# Fitting a nanobody to perlustrin

How do you grip a surface where greasy side chains, charges and bare backbone lie side by side? That is the problem posed by this site on perlustrin, from the abalone Haliotis laevigata. Its hydrophobic groups gain from being covered, while its polar groups need new partners for any water they give up.

Here is the target: LSCASCENAACPAIGLPCKPSEYVYTPCGCCPQCPLELGQPCGSFTQRCQFDLWCLRRKGNKIEAYKYVPWHLDFKGVCARVDV

And here is our starting nanobody: QVQLVESGGGLVQAGGSLRLSCAASGRTSGTFPYGWYRQAPGKQRELVAAILLSGITVYGDFVKGRFTISRGNAKNTVYLQMNSLSVEDTAVYYCAAFRPHGDVLTITPRGNADYWGQGTQVTVSS

Predicted starting complex, target first:
């Protein structure tokens, strides 16, 4: 994965609804975002799900879930609880 | 440590129904995905059903809507309701629990569970 430099990125000054301690980034992303919520689409090129959620895919009779989806996978899932 | 104890197995006539129960105990027993696997003599173990905390379920292809997995709210109990049973459903049924390994959790058709019960025999007569 080859990323452009963030040297000249302009990010919104304010307005994220989550705490700064929760800020996350997409792969190669230059600006903070909030973690994905329960039920939202997630995958190799999104930011991670909220702390207690995993990016989960059902394919056939197999379940796969990642807390941090490896960027090199072509993985698409939905944020879900897999344990407490 | 999680302990899993199955119950509810037995002999049933074809077309009949049976409900299996799995009681989970130990620290964090209410925090894991659970599932049911089965193994008939001379065959490989196969996934029957699994259920996540969120209520997401998966079923083996052979189930074809006949079985339903559910999770009780007391004593961390997991159930498998089996309807329209046939002779091909005769097997030992195992309760299973899955622990995340690092940042990855998988549930596979052949079984990668971290905790297994002792099994309960289900026998379907013609």
């Amino acid at each position: 994965l080859s990323c452009a430099s963030c040297e000249n990125a302009a990010c919104p000054a304010i307005g994220l609804p989550c705490k700064p301690s929760e800020y996350v980034y997409t792969p190669c992303g230059c600006c903070p975002q909030c973690p994905l919520e329960l039920g939202q689409p997630c995958g190799s090129f999104t930011q991670r799900c909220q702390f207690d959620l995993w990016c989960l895919r059902r394919k056939g009779n197999k379940i796969e879930a990642y807390k941090y989806v490896p960027w090199h996978l072509d993985f698409k899932g939905v944020c879900a609880r897999v344990d407490v | 440590q999680v302990q899993l104890v199955e119950s509810g197995g037995g002999l049933v006539q074809a077309g009949g129904s049976l409900r299996l129960s799995c009681a989970a105990s130990g620290r964090t027993s209410g925090t894991f995905p659970y599932g049911w696997y089965r193994q008939a003599p001379g065959k490989q173990r196969e996934l029957v059903a699994a259920i996540l905390l969120s209520g997401i379920t998966v079923y083996g292809d052979f189930v074809k809507g006949r079985f339903t997995i559910s999770r009780g709210n007391a004593k961390n109990t997991v159930y498998l309701q089996m309807n329209s049973l046939s002779v091909e459903d005769t097997a030992v049924y195992y309760c299973a629990a899955f622990r995340p390994h690092g940042d990855v959790l998988t549930i596979t058709p052949r079984g990668n569970a971290d905790y297994w019960g002792q099994g309960t025999q289900v026998t379907v007569s013609s």

Numbering runs sequentially along each chain, with no antibody scheme. Every structure and binding effect here is computed, and none is measured.

At the start, the binder's CDR3 loop pairs its backbone with target I63, A65 and K67. CDR2 reaches target R58, I63 and the tail from R81 to V84, whose tip also meets CDR1. We compare each variant with the baseline, the best design so far.

## 1. Positions 31, 56 and 105

With T to A at position 31, I to E at 56 and L to F at 105, the binder is predicted to match the starting baseline, which we keep.

Binder F105 adds packing against target W54, I63 and A65, while A31 still meets target V84. Binder E56 trades packing on target L56 and R58 for a salt bridge to R58, and binder S54 loses its hydrogen bond to target R81. Gains and losses may cancel.

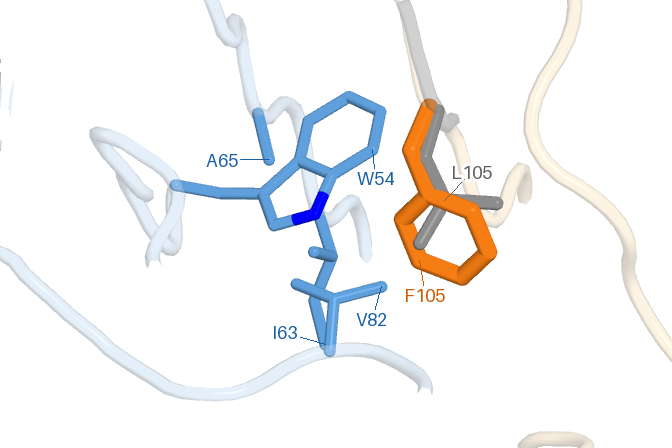
L to F at position 105, with the old side chain gray, the new one orange, and target W54, I63, A65 and V82 blue. The close-ups each come from a single predicted structure, whose polar contacts are dashed; the discussion ignores those that don't recur across predictions.

## 2. Position 53

So, L to Y at position 53 versus the baseline: the variant is predicted to bind slightly tighter, and we carry it forward.

Like leucine, this CDR2 tyrosine rests against target D83 and V84, but its backbone now hydrogen-bonds to that of target V82. Binder I56 and L105 lose contact with target L56 and V82, respectively, which may limit the gain.

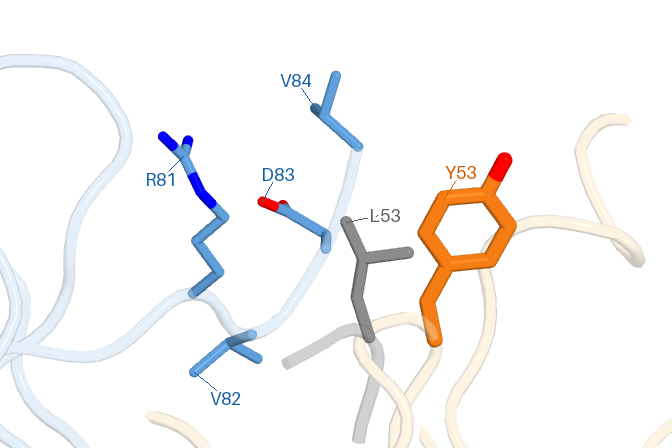
L to Y at position 53, beside target R81 through V84.

## 3. Positions 53, 54 and 109

The model says Y to A at position 53, S to A at 54 and P to D at 109 leave binding about level.

The alanines stay against the target's tail, though the hydrogen bonds to R81 and V82 disappear. Binder D109 touches target N61, as proline does. These contacts don't explain why the losses cost so little, and the baseline stands.

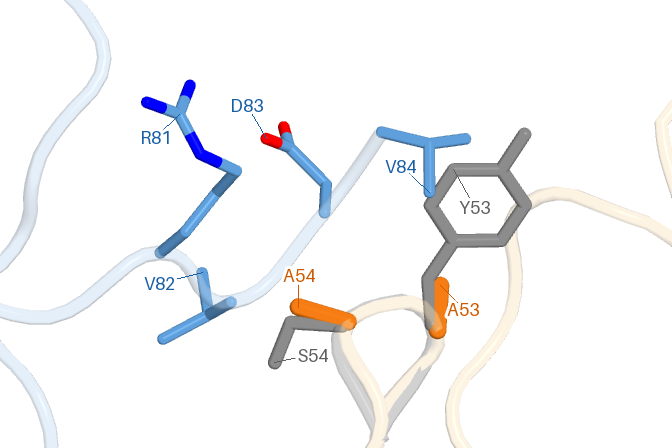
Y to A at position 53 and S to A at 54, beside target R81 through V84.

## 4. Positions 31, 53 and 109

We check T to I at position 31, Y to A at 53 and P to D at 109, and the prediction looks like a wash.

Binder A53 nearly lets go of the tail, but the larger I31 settles against target D83 and V84, and binder D109 hydrogen-bonds to target N61. One region may be compensating for another. We keep none of these replacements.

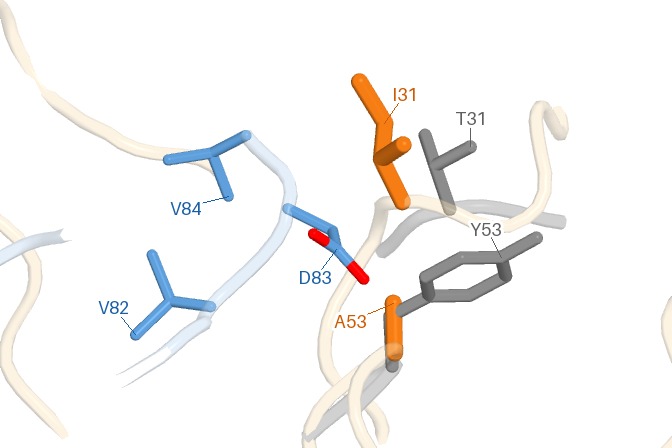
T to I at position 31 and Y to A at 53, near target V82, D83 and V84.

## 5. Position 58

The variant with V to A at position 58 goes up against the baseline, and its predicted binding is equivalent.

Alanine loses target N61 but still reaches target R58 and I63, while contacts along the tail reshuffle. Valine stays, although this CDR2 position seems not to need its full bulk.

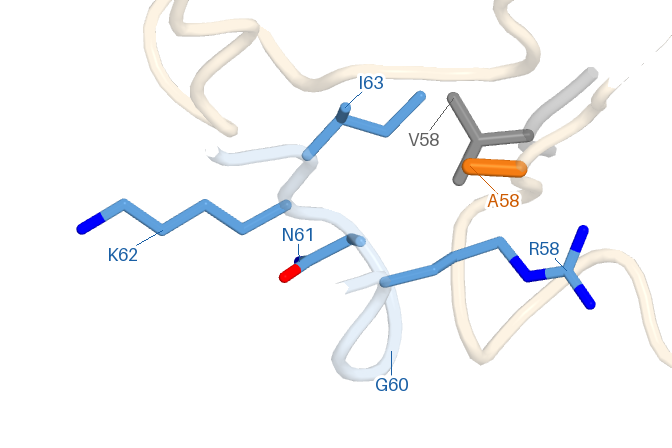
V to A at position 58, among target R58, N61 and I63.

## 6. Position 103

Next is D to M at position 103: a predicted regression from the baseline.

Both CDR3 residues pair their backbone with target K67 and lie against K67 and Y68, so the contacts offer no explanation. Perhaps aspartate's negative charge suits the nearby lysine, an attraction that neutral methionine cannot supply.

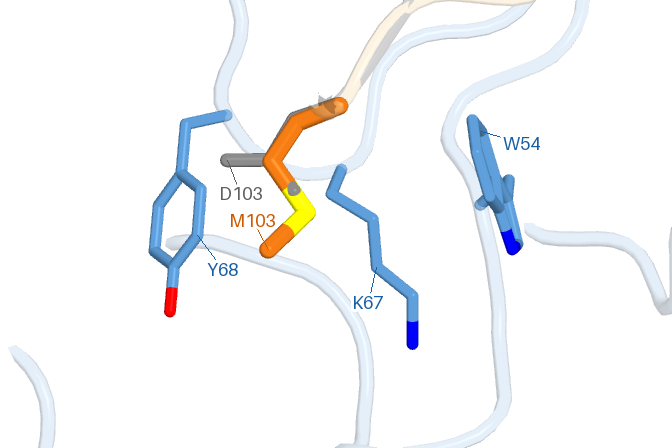
D to M at position 103, with target W54, K67 and Y68.

## 7. Position 58

With V to N at position 58, the modelled binder appears to match the baseline.

Asparagine gives up contact with target R58, keeps N61 and I63, and hydrogen-bonds to the backbone of target G60. This spot seems to accept a modest polar group too, but without a gain we retain valine.

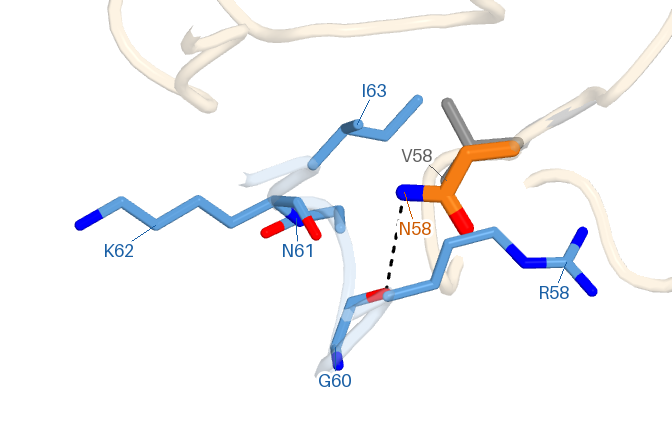
V to N at position 58, near target R58, G60, N61 and I63.

## 8. Position 104

So, V to F at position 104 versus the baseline: the two are expected to bind about equally.

The ring spans target E64 and Y66, where valine covers only Y66. Elsewhere, target D83 gains new partners, but binder Y53 loses its packing on the tail. The contacts seem to be redistributed without a net benefit, and valine stays.

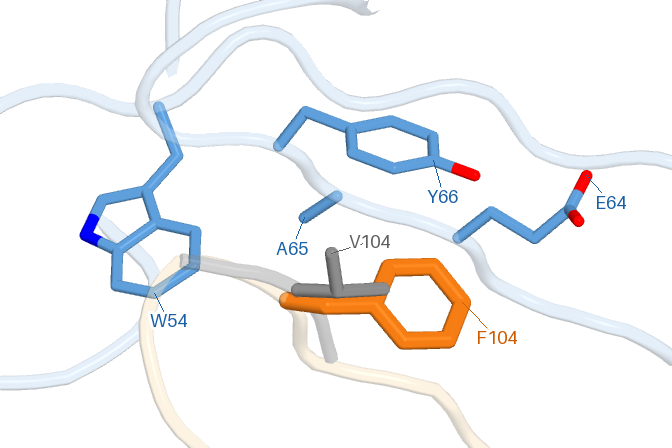
V to F at position 104, alongside target E64, A65 and Y66.

## 9. Position 54

The model says S to E at position 54 weakens the interface.

Binder S54 hydrogen-bonds to the backbone of target R81, whereas glutamate forms a salt bridge with its side chain. Why might that be a poor trade? Glutamate cannot donate serine's hydrogen bond, and a charge pair may not repay the cost of shedding water.

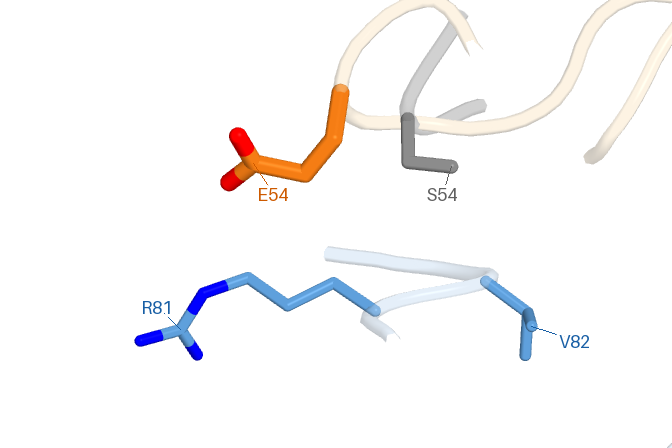
S to E at position 54, beside target R81 and V82.

## 10. Positions 53, 107 and 108

We check Y to L at position 53, I to V at 107 and T to S at 108; computationally, it looks like a slight downgrade.

Binder L53 and V107 preserve the backbone bonds to target V82 and I63, respectively, and binder S108 only grazes target K62. Undoing the earlier tyrosine replacement could account for the dip, but we cannot separate the three.

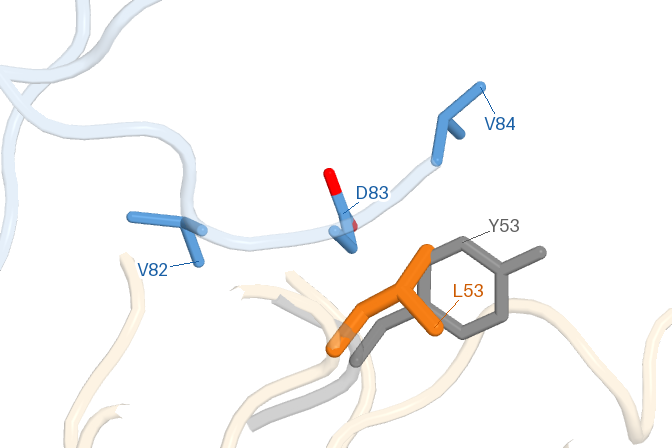
Y to L at position 53, with target V82, D83 and V84.

## 11. Position 107

The variant with I to W at position 107 is compared with the baseline, and its predicted binding is far worse.

Binder I107 both pairs with the backbone of target I63 and nestles against that residue. With tryptophan, no reliable complex emerges, so we have no new contacts to inspect. Plausibly, the large ring cannot fit while the backbones stay paired.

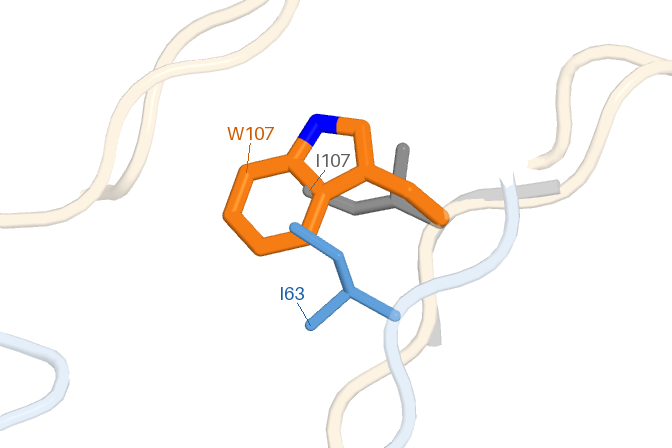
I to W at position 107, next to target I63.

## 12. Positions 52, 54 and 58

Now L to F at position 52, S to M at 54 and V to L at 58: a large predicted regression.

In the baseline, binder L52 lies against target I63 and V82, with S54 at target R81 and V58 also at target I63. The variant cannot be placed with confidence. All three side chains grow, so CDR2 may be overcrowded, though no single replacement takes the blame.

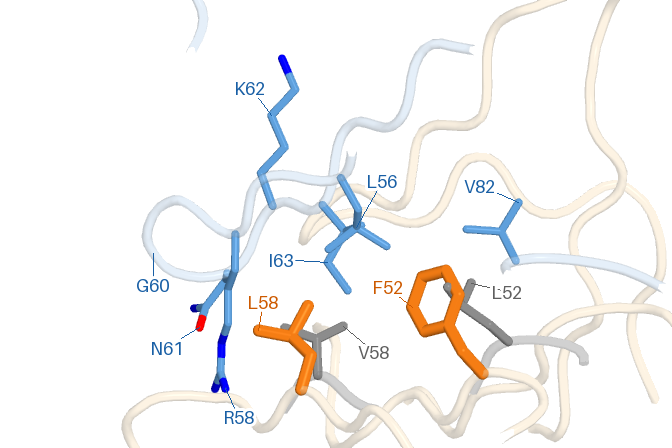
V to L at position 58 and L to F at 52, among target R58, N61, I63 and V82.

## 13. Positions 52, 57 and 109

With L to F at position 52, T to Y at 57 and P to R at 109, the binder is predicted to fall far below the baseline.

Before the change, binder T57 bonds through its backbone to target R58, and P109 rests on target N61. Afterward, the arrangement is uncertain. Binder F52 recurs from the previous variant, which makes it a suspect, but it is not tested alone.

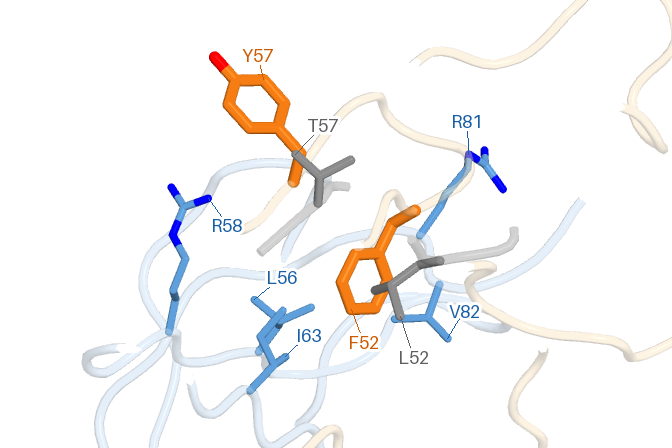
L to F at position 52 and T to Y at 57, near target L56, R58, I63 and V82.

## 14. Positions 54, 103 and 107

So, S to W at position 54, D to W at 103 and I to L at 107 versus the baseline: predicted binding is far weaker.

The original residues hydrogen-bond to target R81, K67 and I63, respectively, and the variant yields no trustworthy structure. Changing size or shape at all these anchors may be too much, although their separate costs are unknown.

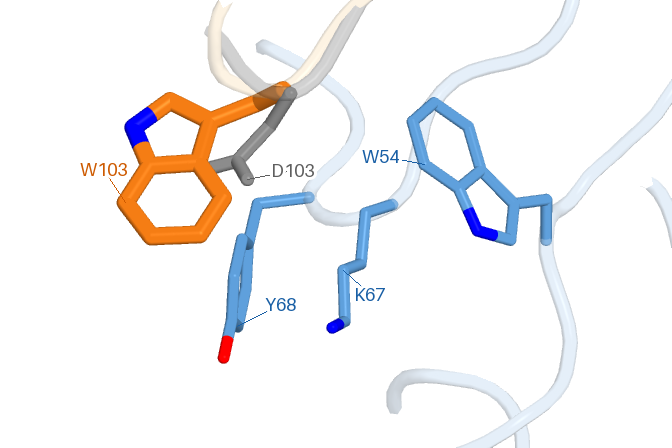
D to W at position 103, with target W54, K67 and Y68.

## 15. Position 53

The model says Y to I at position 53 weakens binding.

Isoleucine still touches target D83 and V84, but the backbone bond to target V82 is gone. The alanine variants lack that bond too and hold level, albeit with other replacements. Perhaps isoleucine's branching, right beside the backbone, is an added burden here.

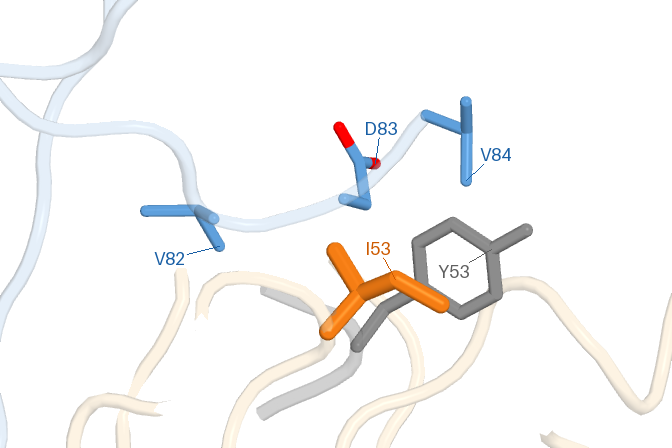
Y to I at position 53, beside target V82, D83 and V84.

## 16. Position 31

We check T to N at position 31, and the prediction is a slight downgrade.

This CDR1 threonine only brushes target D83, and asparagine brushes D83 and V84. Neither makes a firm interaction, so the contacts leave this small difference unexplained.

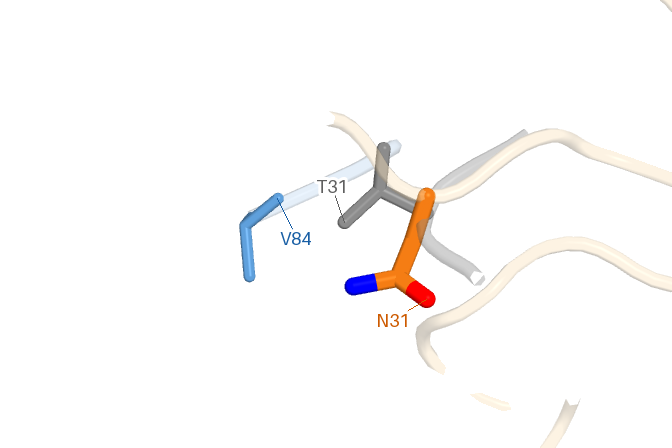
T to N at position 31, near target V84.

## 17. Position 59

The variant with Y to L at position 59 is set against the baseline, and its computed binding is slightly worse.

Tyrosine skims target N61, and leucine is similarly marginal near target G60 and N61. The ring might help support CDR2, but the contacts give no clear cause.

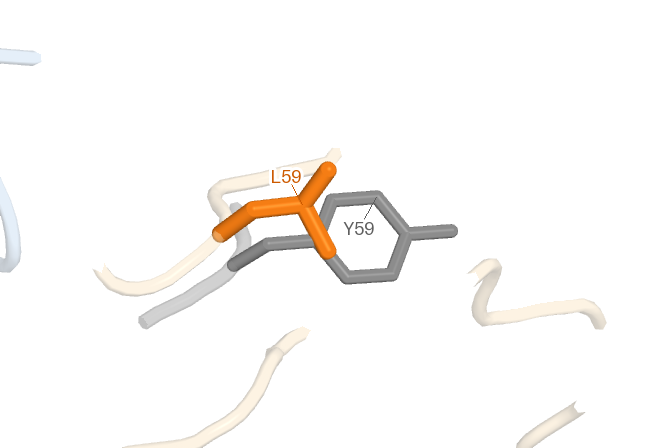
Y to L at position 59, with no target residue close enough to draw.

## 18. Position 33

Next is P to A at position 33: a slight predicted improvement, which becomes our baseline.

Neither residue holds on to the target. Yet neighbouring binder F32 now leans on target V82 and D83, and binder S54 gains a backbone bond to target V82. Removing proline's rigid ring may let the loops settle differently.

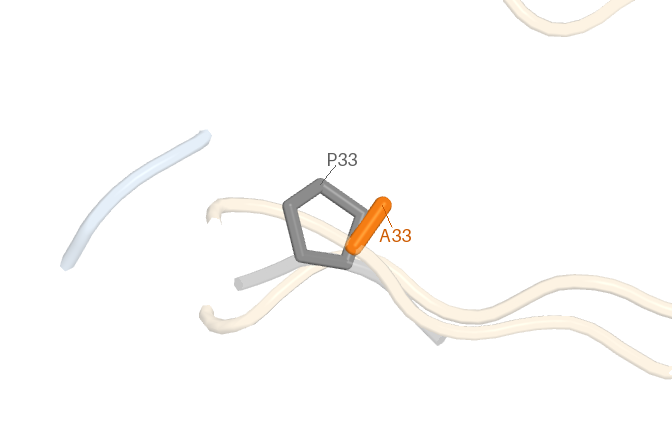
P to A at position 33, with no target residue close enough to draw.

## 19. Positions 32, 53 and 108

With F to T at position 32, Y to N at 53 and T to S at 108, the binder is predicted to outbind the baseline, and we keep all three.

Binder T32 gives up the ring's packing on target W54, V82 and D83, while binder P100 and L105 pick up target W54 and V82, respectively. Binder N53 retains the backbone bond to target V82 and adds a hydrogen bond to target D83, a natural partner for an amide. Binder S108 stays peripheral. The credit belongs to the combination.

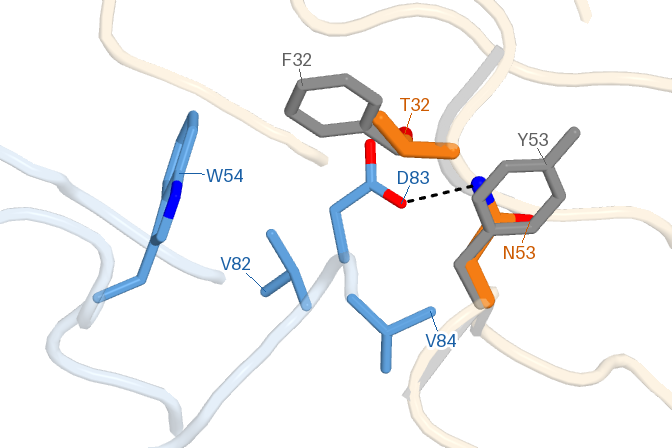
Y to N at position 53 and F to T at 32, with target W54, V82, D83 and V84.

## What this target wants

Our best design overall is: QVQLVESGGGLVQAGGSLRLSCAASGRTSGTTAYGWYRQAPGKQRELVAAILNSGITVYGDFVKGRFTISRGNAKNTVYLQMNSLSVEDTAVYYCAAFRPHGDVLTISPRGNADYWGQGTQVTVSS

It carries F to T at position 32, P to A at 33, L to N at 53 and T to S at 108. It is predicted to bind far better than the start, with moderate confidence in the modelled interface.

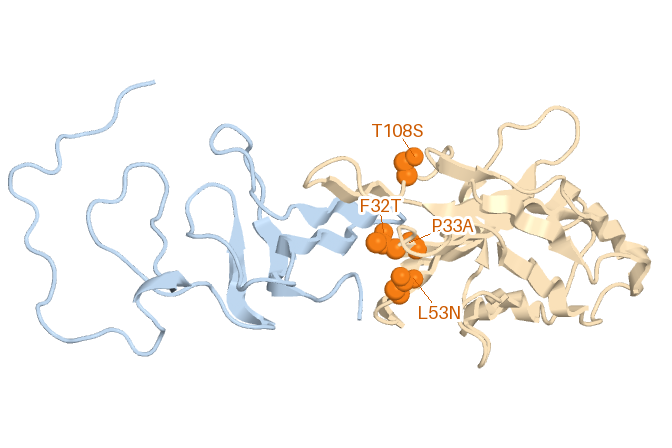
The whole final complex, with the target pale blue, the binder pale orange, and side chains that differ from the start as orange spheres.

The predictions favor backbone pairing in two places: binder positions 103, 105 and 107 with target K67, A65 and I63, and binder positions 53 and 54 with target V82. Around these bonds, aliphatic binder residues L52, L105 and I107 cover the target's hydrophobic I63 and V82.

On the binder's polar side, they favor aspartate at 103 near target K67 and a small hydrogen-bond donor, serine, at 54. Asparagine at 53 does well in company with threonine at 32 and serine at 108. Alanine at 33 seems to help indirectly, and position 58 accepts valine, alanine or asparagine.

What should we avoid? The predictions argue most clearly against tryptophan at 107, and also against methionine at 103, glutamate at 54, isoleucine at 53 and the bulky combinations containing phenylalanine at 52. They favor side chains compact enough to let the two backbones meet.